The antibody covers a patch of the target where greasy and charged surfaces meet. At its centre is a strip of strand and helix residues, with basic side chains on one side and an acidic stretch near the end of the chain on the other. A binder here has to bury the greasy strip and also answer charges of both signs.

Target, Phage-related protein: MKESLIQKKILDFLKKRGCYAVKVIAANESGTPDILACCNGKFVGIEVKAGRNKPTKLQMHKLEKIKEAAGISMVAYSVEDVEKMLEDDNG

Starting design, an antibody Fv, heavy chain then light chain: VH: QVHLVQSGAEVKKPGASVKVSCKASGYSISNFDVHWVRQAPGQRLEWMGWIGPFRGRTRYSQKFQDRVTITRDTSASTAYMELSSLRSEDTAVYYCALIDYTTGIYVLTIWGQGTMVTVSS VL: DIVMTQSPDSLAVSLGERATINCKSSQNIVDSDNGLDLLAWYQQKPGQPPKLLFYWADERVSGVPDRFSGSGSGTDFTLTISSLQAEDVAVYYCHQYKSTPWTFGGGTKVEIK

Predicted complex (target, then binder):
Amino acid sequence: MKESLIQKKILDFLKKRGCYAVKVIAANESGTPDILACCNGKFVGIEVKAGRNKPTKLQMHKLEKIKEAAGISMVAYSVEDVEKMLEDDNG
Amino acid sequence: QVHLVQSGAEVKKPGASVKVSCKASGYSISNFDVHWVRQAPGQRLEWMGWIGPFRGRTRYSQKFQDRVTITRDTSASTAYMELSSLRSEDTAVYYCALIDYTTGIYVLTIWGQGTMVTVSS
Amino acid sequence: DIVMTQSPDSLAVSLGERATINCKSSQNIVDSDNGLDLLAWYQQKPGQPPKLLFYWADERVSGVPDRFSGSGSGTDFTLTISSLQAEDVAVYYCHQYKSTPWTFGGGTKVEIK
């Protein structure tokens, strides 16, 4: 499945769930996650990967900065990955 | 990297309860889902359940649903697993384990040292 | 529940020889979005927690020696040690993480012949 389709499915899920979610197309910092969202008052950063693609060290570093700031951050390969994280999987 | 330290070995009588703790260092435990997996002597690993990072909701294996309670205390960076109505068959090493979602590896990679629980009369 | 069946239960192999461990799942364990098998392999030595070797059936974890390889798809999976070393003596478990309850194989004990 193409990464762009996975991103679209994740965005659609987040919006359906009531999150404010955006795809990041430009940012002033390299490695910014593909999707940023606010879900139930919580900052959420999601790096989307397709197939066997792995996050770069910079991408992992940016996700770590979100966790350090008490946000939720992850690398996602599917909408199921995001659903599990945000539903504490009762979905 | 986060490290998990579990409480010490316990000896219990049938019918009692045990509560095993799992303390995270380096990061808050609320940033991770926490899974509990047990292993009876010479037997396979057995997943018991987990507590999620976002709302702290739990999911349990049907086998343990009636007897297991998983909780966390974010101020102490500690998760807990309590197993009630103990039987001799519950004699096992109990592990806590995490997934680090920032790596993209979606299986348990960070394990506590294990806690031996012995149930004998 | 998805049942994971390993074979053989134990395996004695001479140093430097090939060890082959098989695992079969009772259901297909493919991620519907990315088509990857949600199958992991763990190594466990006495008194230690399990150590992850592979995920996605064949993706080696950093630091795992090249002599280890994972293969298979769908319901049939294999862990191979191409040239067994003394430090490879352990029990090996396959594990599905597609659906809860997550389940493990019965284990394969690998010994030096």

Numbering runs sequentially along each chain as shown, not by an antibody scheme. Every structure and outcome here is computed: the effects are judged from scores of the modelled interface, and no experiment has tested them.

In the starting model, the second heavy-chain loop places heavy Phe54 among the target's Cys39, Asn40, Lys42, Ile72 and Leu86, while heavy Arg59 forms a salt bridge with target Asp89. In the third heavy loop, Tyr101 and Tyr106 lie over the strand at Met74 and Val75, and Asp100 pairs with target Lys67. On the light chain, Trp56 covers target Arg52 and Tyr77, and Asp58 and Glu59 form salt bridges with the basic pair Arg52 and Lys54.

Each candidate below changes the working design, the best found so far. Its changes are carried forward only if it scores higher.

## Candidate 1: heavy residues 52 and 101

This candidate puts valine in place of heavy Gly52 and phenylalanine in place of heavy Tyr101. Predicted binding is reduced, and the starting sequence remains the working design. Phe101 keeps its neighbour's place on target Met74 and Met85 and its backbone pairing with Val75. Val52, where glycine had no lasting contact, only grazes target Lys84. Nearby, heavy Pro53 loses Met85, while heavy Thr102 gains hydrogen bonds to Ser73. These mixed shifts do not clearly explain the drop.

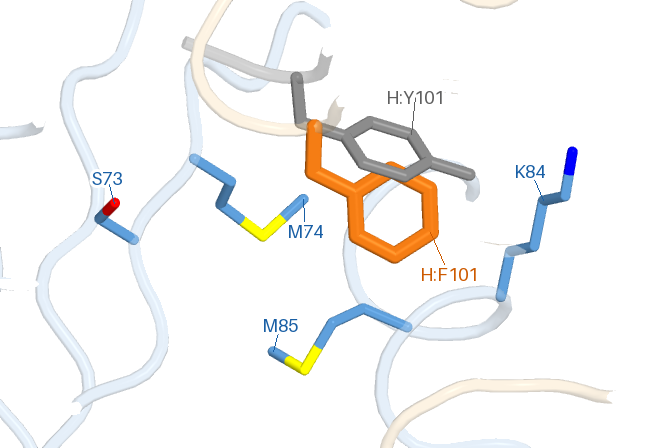
Phenylalanine in place of heavy Tyr101 near target Ser73, Met74, Lys84 and Met85, with the old side chain gray, the new one orange and the target blue. Only one of the repeated predictions is pictured each time, with dashes for its possible hydrogen bonds; the text counts only contacts that most of the models share.

## Candidate 2: heavy residues 27 and 104

Leucine replaces both heavy Tyr27, in the first loop, and heavy Gly104, in the third. The modelled interface deteriorates badly, so neither change is kept. Tyr27 had rested against target Glu64 and hydrogen-bonded to it; Leu27 does neither. A likely reason is that leucine has no polar group to offer an acidic partner. Leu104 also loses the light touch that glycine had on target Val75 and Tyr77, so the two losses cannot be separated.

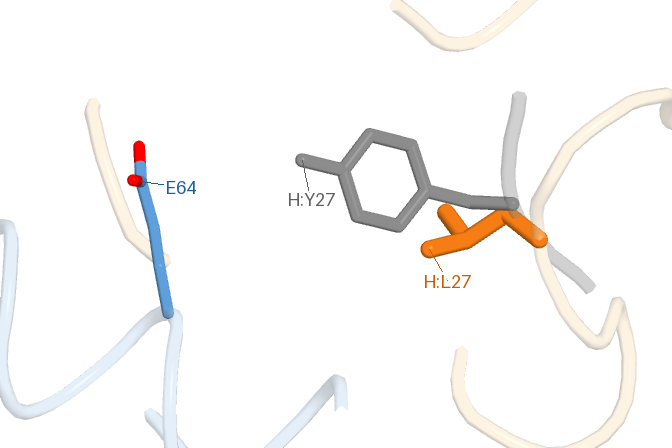
Leucine in place of heavy Tyr27, beside target Glu64.

## Candidate 3: heavy residues 103 and 104

Here glutamate takes the place of heavy Thr103 and tryptophan that of heavy Gly104, side by side in the third loop. The candidate scores below the working design, which stays as it was. Trp104 gains a great deal of contact, spreading over target Lys54, Pro55, Met60, Val75 and Tyr77. Glu103 makes only slight contact with Met60 and Val75. Elsewhere, light Glu59 no longer lies against Lys54, though its salt bridges remain. Perhaps so large a ring strains a spot that had held glycine, but the contacts alone do not show this.

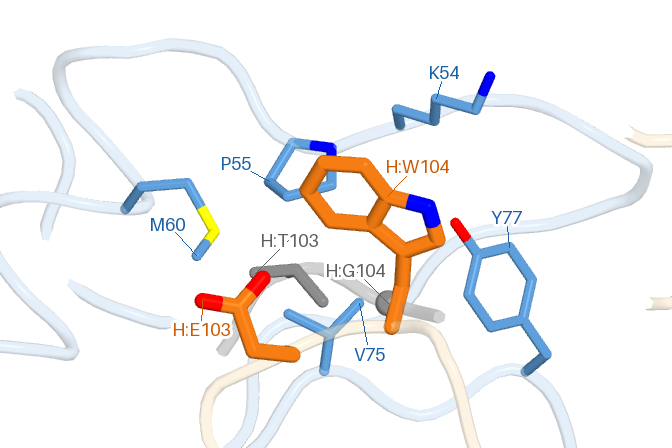
Tryptophan in place of heavy Gly104 and glutamate in place of heavy Thr103, near target Lys54, Pro55, Met60, Val75 and Tyr77.

## Candidate 4: light residues 31 and 98

On the light chain, tyrosine replaces Asp31 in the first loop and arginine replaces Lys98 in the third. Predicted binding is improved, and both changes enter the working design. Asp31 had sat close to target Glu80 and Asp81, negative facing negative. Tyr31 instead rests against Ser78 and Glu80 and hydrogen-bonds to both. Removing that repulsion probably helps. Neither Lys98 nor Arg98 has a lasting contact in these models, so the gain more likely comes from position 31, though the pair was never split.

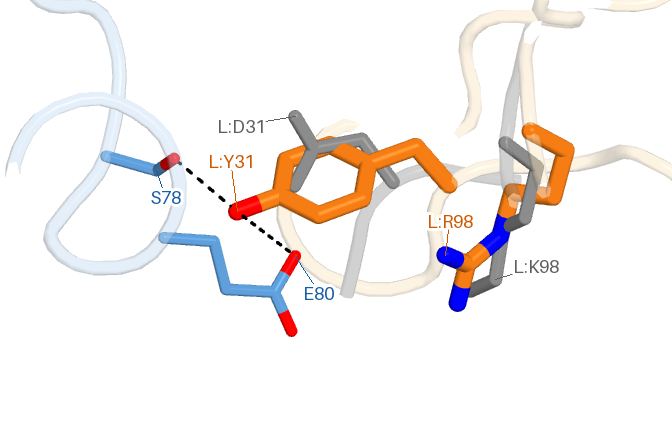
Tyrosine in place of light Asp31 and arginine in place of light Lys98, near target Ser78 and Glu80.

## Candidate 5: heavy residues 103 and 104 again

The same two third-loop positions now both receive alanine, in place of heavy Thr103 and heavy Gly104. The result is a predicted loss, and the working design stands. Ala104 settles against target Val75, a firmer contact than glycine had, but gives up its touch on Tyr77. Ala103 keeps only a faint contact with Met60 and leaves Pro55. The contacts change little, and they do not account for the result.

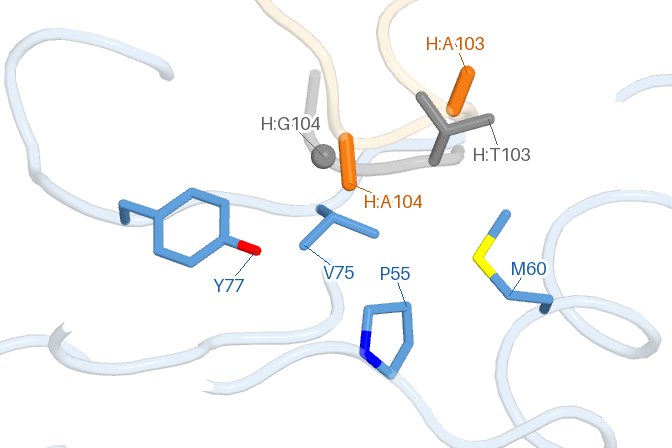
Alanine in place of heavy Gly104 and heavy Thr103, near target Pro55, Met60, Val75 and Tyr77.

## Candidate 6: heavy residues 52 and 59

In the second heavy loop, tyrosine replaces Gly52 and serine replaces Arg59. This candidate is less likely to bind, by the model, and is set aside. Tyr52 does gain contact, lying against target Lys84 and Glu87. Ser59, however, reaches nothing, whereas Arg59 had held target Asp89 through a salt bridge and close packing. Losing a positive charge beside an acidic stretch is the plausible cost, and the new tyrosine does not make up for it.

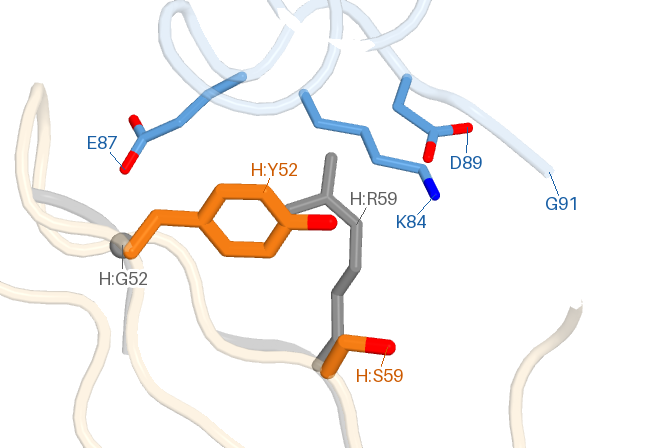
Tyrosine in place of heavy Gly52 and serine in place of heavy Arg59, near target Lys84, Glu87, Asp89 and Gly91.

## Candidate 7: heavy residues 50 and 103

Tyrosine stands in for heavy Trp50, and phenylalanine for heavy Thr103. Predicted binding is essentially unchanged, so the working design is kept as it was. Trp50 had rested against target Lys84, and Tyr50 loses that contact. Phe103 gains one, sitting on target Met60 where threonine had only brushed it. One greasy contact won for one aromatic contact lost may explain the level result, but the two effects were not measured apart.

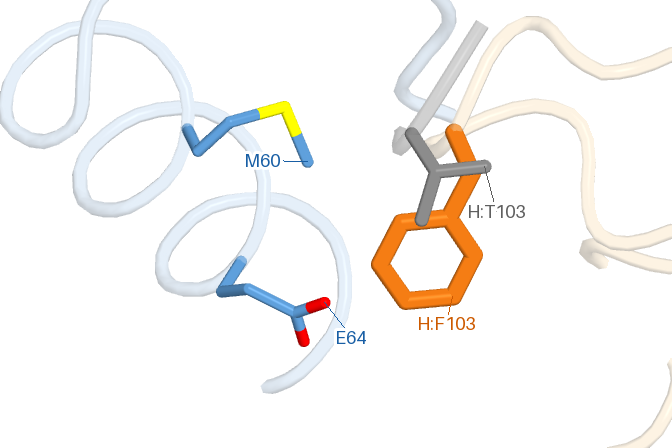
Phenylalanine in place of heavy Thr103, near target Met60 and Glu64.

## Candidate 8: heavy residues 52 and 59 again

The second heavy loop is changed once more, with leucine in place of Gly52 and glycine in place of Arg59. The candidate scores below the working design, which does not change. Leu52 lies against target Glu87, a poor match for a greasy side chain. Gly59 has no side chain to reach Asp89, so the salt bridge disappears again. As with serine, the missing positive charge is a reasonable explanation, though position 52 changed both times as well.

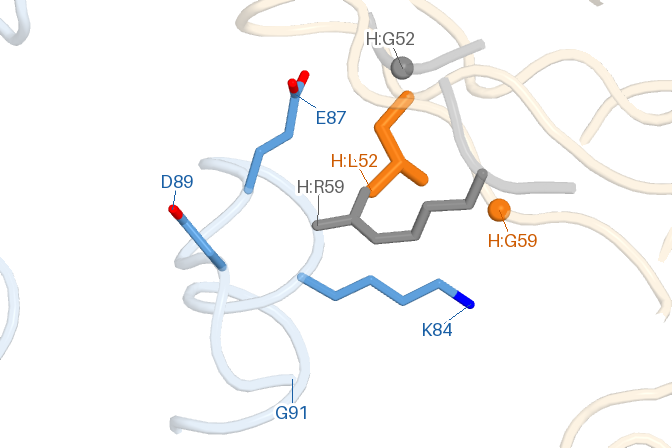
Leucine in place of heavy Gly52 and glycine in place of heavy Arg59, near target Lys84, Glu87, Asp89 and Gly91.

## Candidate 9: heavy residue 104 and light residue 56

Aspartate replaces heavy Gly104, and glycine replaces light Trp56 in the second light loop. There is a large predicted loss, and neither change is kept. Trp56 had covered target Arg52 and Tyr77, and glycine has no ring with which to do so. That is a likely contributor, but the model cannot place either new residue with confidence, so the share of each change remains open.

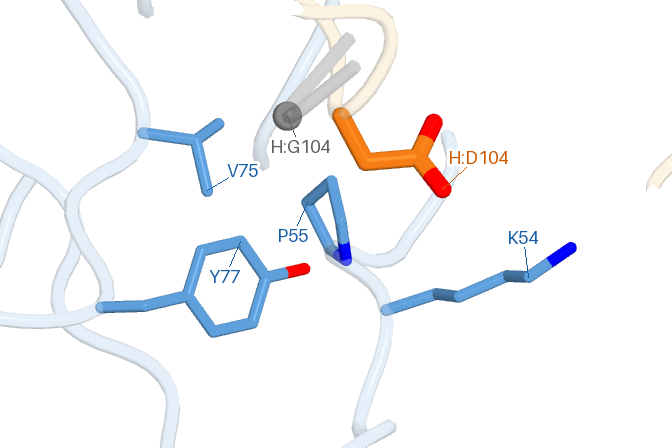
Aspartate in place of heavy Gly104, near target Lys54, Pro55, Val75 and Tyr77.

## Candidate 10: heavy residue 106 and light residue 99

Asparagine takes the place of heavy Tyr106, and lysine that of light Ser99. The modelled interface improves, and both changes join the working design. Tyr106 had lain over target Met74, Val75 and Asp81, with its side chain hydrogen-bonded to the backbone of Val75. Asn106 gives up the packing, keeps that bond and adds another to Asp81. A small polar side chain may suit this mixed spot better than a ring. Lys99 has no lasting contact. Light Asp33 also gains a salt bridge with target Lys9, while light Tyr31 loses its bonds to Ser78 and Glu80.

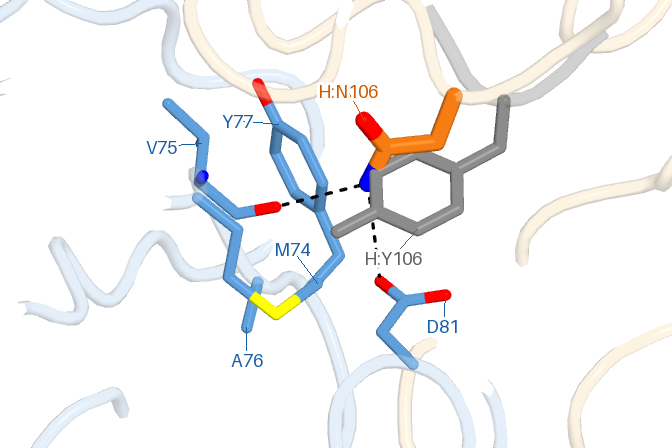
Asparagine in place of heavy Tyr106, near target Met74, Val75, Ala76, Tyr77 and Asp81.

## Candidate 11: heavy residue 55 and light residue 102

Asparagine replaces heavy Arg55, and tyrosine replaces light Trp102. By the model, this candidate is neither more nor less likely to bind, and the working design is retained. Arg55 lies against target Asp88 but also sits near Arg17, another positive charge. Asn55 escapes that repulsion and loses the contact with Asp88; its backbone now bonds to Glu87 instead. Tyr102 only skims target Lys84, which Trp102 had covered. The gains and losses may simply cancel.

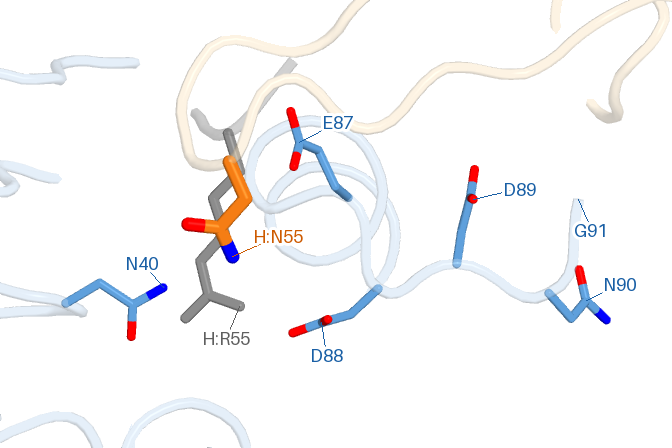
Asparagine in place of heavy Arg55, near target Asn40, Glu87, Asp88, Asp89, Asn90 and Gly91.

## Candidate 12: light residues 33 and 98

Serine replaces light Asp33, and lysine replaces light Arg98. Predicted binding is about the same, and the working design keeps its aspartate and arginine. Asp33 had touched target Met1 and formed a salt bridge with Lys9; Ser33 hydrogen-bonds to Glu80 instead. Arg98, which by now pairs with Glu80, gives way to a lysine without a lasting contact. Two salt bridges vanish at little predicted cost, which suggests that neither is central to the interface.

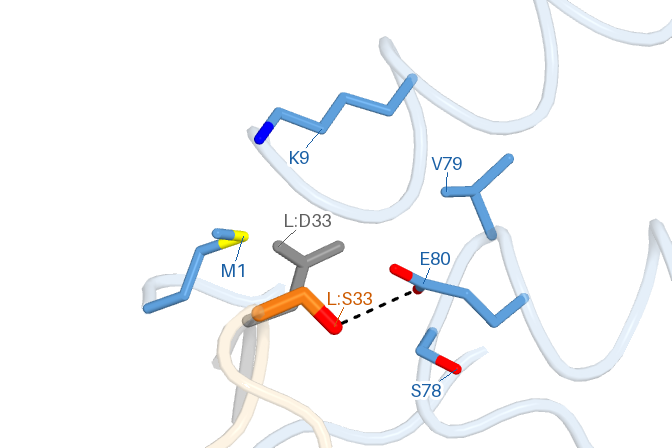
Serine in place of light Asp33, near target Met1, Lys9, Ser78, Val79 and Glu80.

## Candidate 13: heavy residues 104 and 106

Tyrosine replaces heavy Gly104, and arginine replaces heavy Asn106. Predicted binding is sharply reduced, and the working design is untouched. Tyr104 finds broad contact with target Lys54, Pro55, Val75 and Tyr77. Arg106 keeps its side-chain bond to the backbone of Val75 but loses the one to Asp81, despite its opposite charge. Heavy Asn31 also drops its bonds to Lys42 and Ala70. Extra contact at position 104 again fails to bring a better score, and the model does not show which change does the harm.

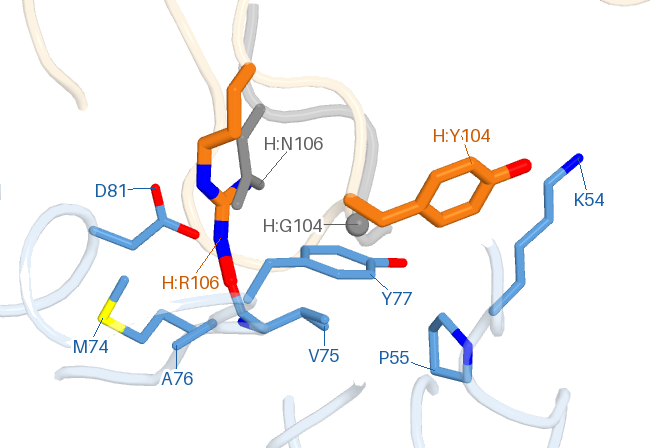
Tyrosine in place of heavy Gly104 and arginine in place of heavy Asn106, near target Lys54, Pro55, Met74, Val75, Ala76, Tyr77 and Asp81.

## Candidate 14: heavy residue 53 and light residue 59

Glutamine replaces heavy Pro53, and aspartate replaces light Glu59. The candidate scores above the working design, and both changes are carried forward. Pro53 had rested on target Met85; Gln53 leaves it, but its backbone now hydrogen-bonds to Glu87. Asp59 keeps the salt bridges to Arg52 and Lys54 with a shorter side chain, losing only the packing against Lys54. The negative charge evidently still reaches its partners, but the source of the gain cannot be assigned to either change.

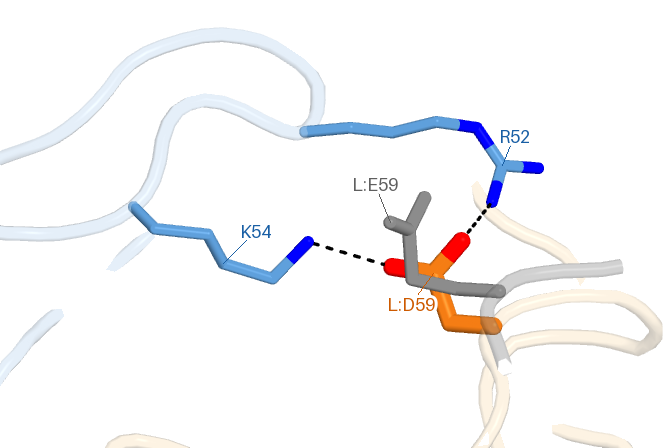
Aspartate in place of light Glu59, near target Arg52 and Lys54.

## Candidate 15: heavy residue 31 and light residue 61

Tyrosine replaces heavy Asn31, and isoleucine replaces light Val61. Predicted binding is reduced, so the working design keeps asparagine and valine. Tyr31 adds target Ala70 to the existing contact with Lys67. Meanwhile its loop neighbours, heavy Tyr27 and Phe32, both lose their hold on Lys67. The bulkier ring may crowd them out. Light residue 61 has no lasting contact in either form.

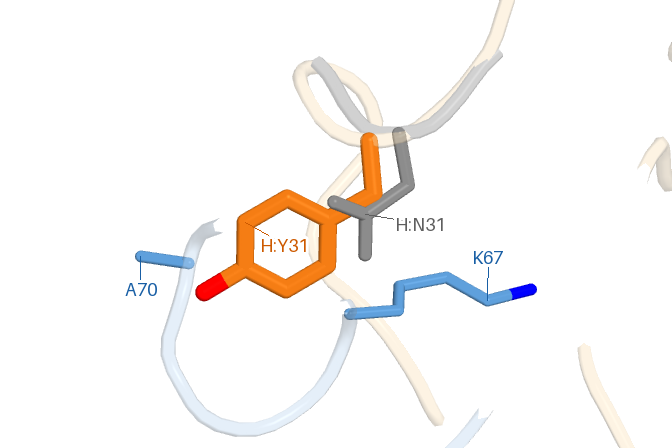
Tyrosine in place of heavy Asn31, near target Lys67 and Ala70.

## Candidate 16: heavy residue 53 and light residue 56

Asparagine replaces heavy Gln53, and glutamate replaces light Trp56. The modelled interface deteriorates severely, and neither change is kept. Asn53 preserves the backbone bond to target Glu87. Glu56 forms a salt bridge with Lys54 but gives up the tryptophan's cover over Arg52 and Tyr77. One new charge pair probably cannot replace that broad aromatic surface. Heavy Thr102 also loses bonds to Ser73, so the damage is not confined to one place.

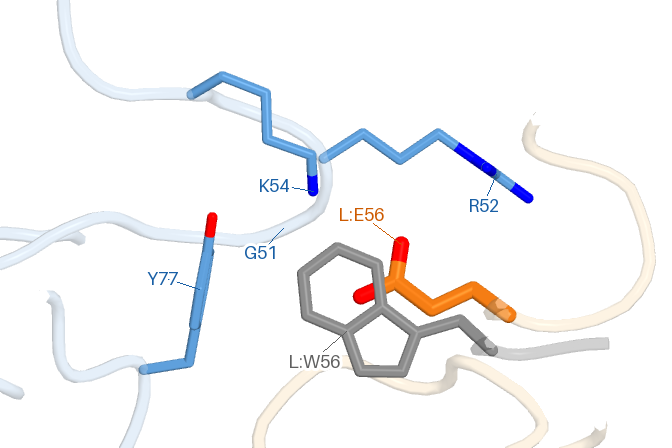
Glutamate in place of light Trp56, near target Gly51, Arg52, Lys54 and Tyr77.

## Candidate 17: heavy residues 54 and 104

Tyrosine replaces heavy Phe54, and threonine replaces heavy Gly104. This candidate is much less likely to bind, by the model, and the working design remains. Tyr54 keeps most of its predecessor's neighbours and gains a hydrogen bond to target Asn40, but loses Met85. An added polar group may fit poorly in a largely greasy pocket. Thr104 touches Lys54, Pro55 and Tyr77, so it too may contribute to the loss.

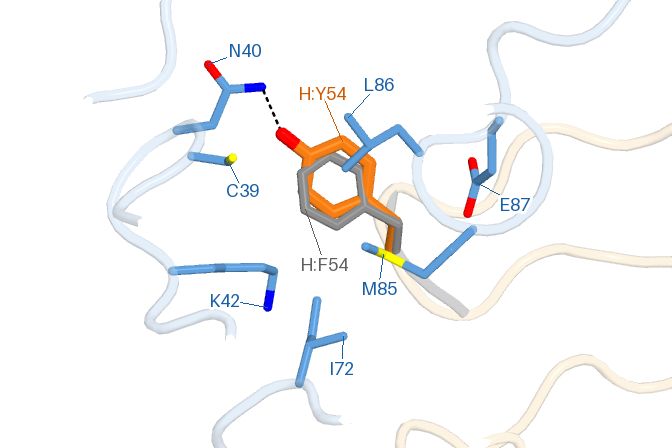
Tyrosine in place of heavy Phe54, near target Cys39, Asn40, Lys42, Ile72, Met85, Leu86 and Glu87.

## The design that results

The best design overall is the one reached with candidate 14. It carries heavy Gln53 and Asn106 and light Tyr31, Asp59, Arg98 and Lys99, and its predicted gain over the starting design is large.

Final design, heavy chain then light chain: VH: QVHLVQSGAEVKKPGASVKVSCKASGYSISNFDVHWVRQAPGQRLEWMGWIGQFRGRTRYSQKFQDRVTITRDTSASTAYMELSSLRSEDTAVYYCALIDYTTGINVLTIWGQGTMVTVSS VL: DIVMTQSPDSLAVSLGERATINCKSSQNIVYSDNGLDLLAWYQQKPGQPPKLLFYWADDRVSGVPDRFSGSGSGTDFTLTISSLQAEDVAVYYCHQYRKTPWTFGGGTKVEIK

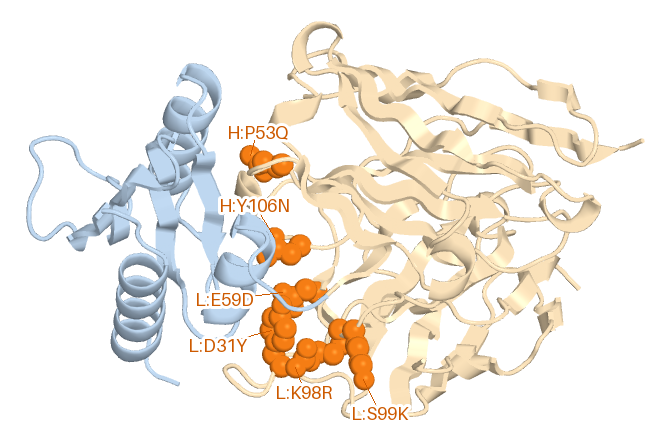
The whole final complex, with the target pale blue, the binder pale orange and the side chains that differ from the start shown as orange spheres.

## What this target wants from a binder

The predictions favor a greasy aromatic at heavy position 54, buried among Cys39, Ile72, Met85 and Leu86. Phenylalanine fills it, and the one tyrosine tried there came with a large loss. Light position 56 also calls for a broad aromatic: tryptophan covers Arg52 and Tyr77, and both glycine and glutamate accompanied large losses.

Charge should be matched to each side of the patch. Acidic side chains at light 58 and 59 answer Arg52 and Lys54, and aspartate serves at 59 as well as glutamate or better. Heavy Arg59 faces the acidic end of the target, and both replacements that removed its charge scored lower. At light 31, facing Glu80 and Asp81, tyrosine looks preferable to aspartate.

Heavy position 106 seems to favor a small polar residue such as asparagine, while heavy 27 appears to need tyrosine's polar contact near Glu64. Heavy 104 is best left as glycine: leucine, tryptophan, alanine, aspartate, tyrosine and threonine all appeared in candidates that scored lower, even when they added contacts. Heavy 52 shows the same pattern with valine, tyrosine and leucine. By contrast, heavy 50, 55 and 103 and light 33 tolerated at least one replacement with little predicted effect.

Since every candidate carried two changes, these lessons are strongest where several replacements agree and tentative where only one was tried. The broader caution is that more contact did not reliably mean a better score. What the predictions favor is the right kind of contact: greasy in the pocket, aromatic over Arg52 and Tyr77, and opposite charge at the charged edges.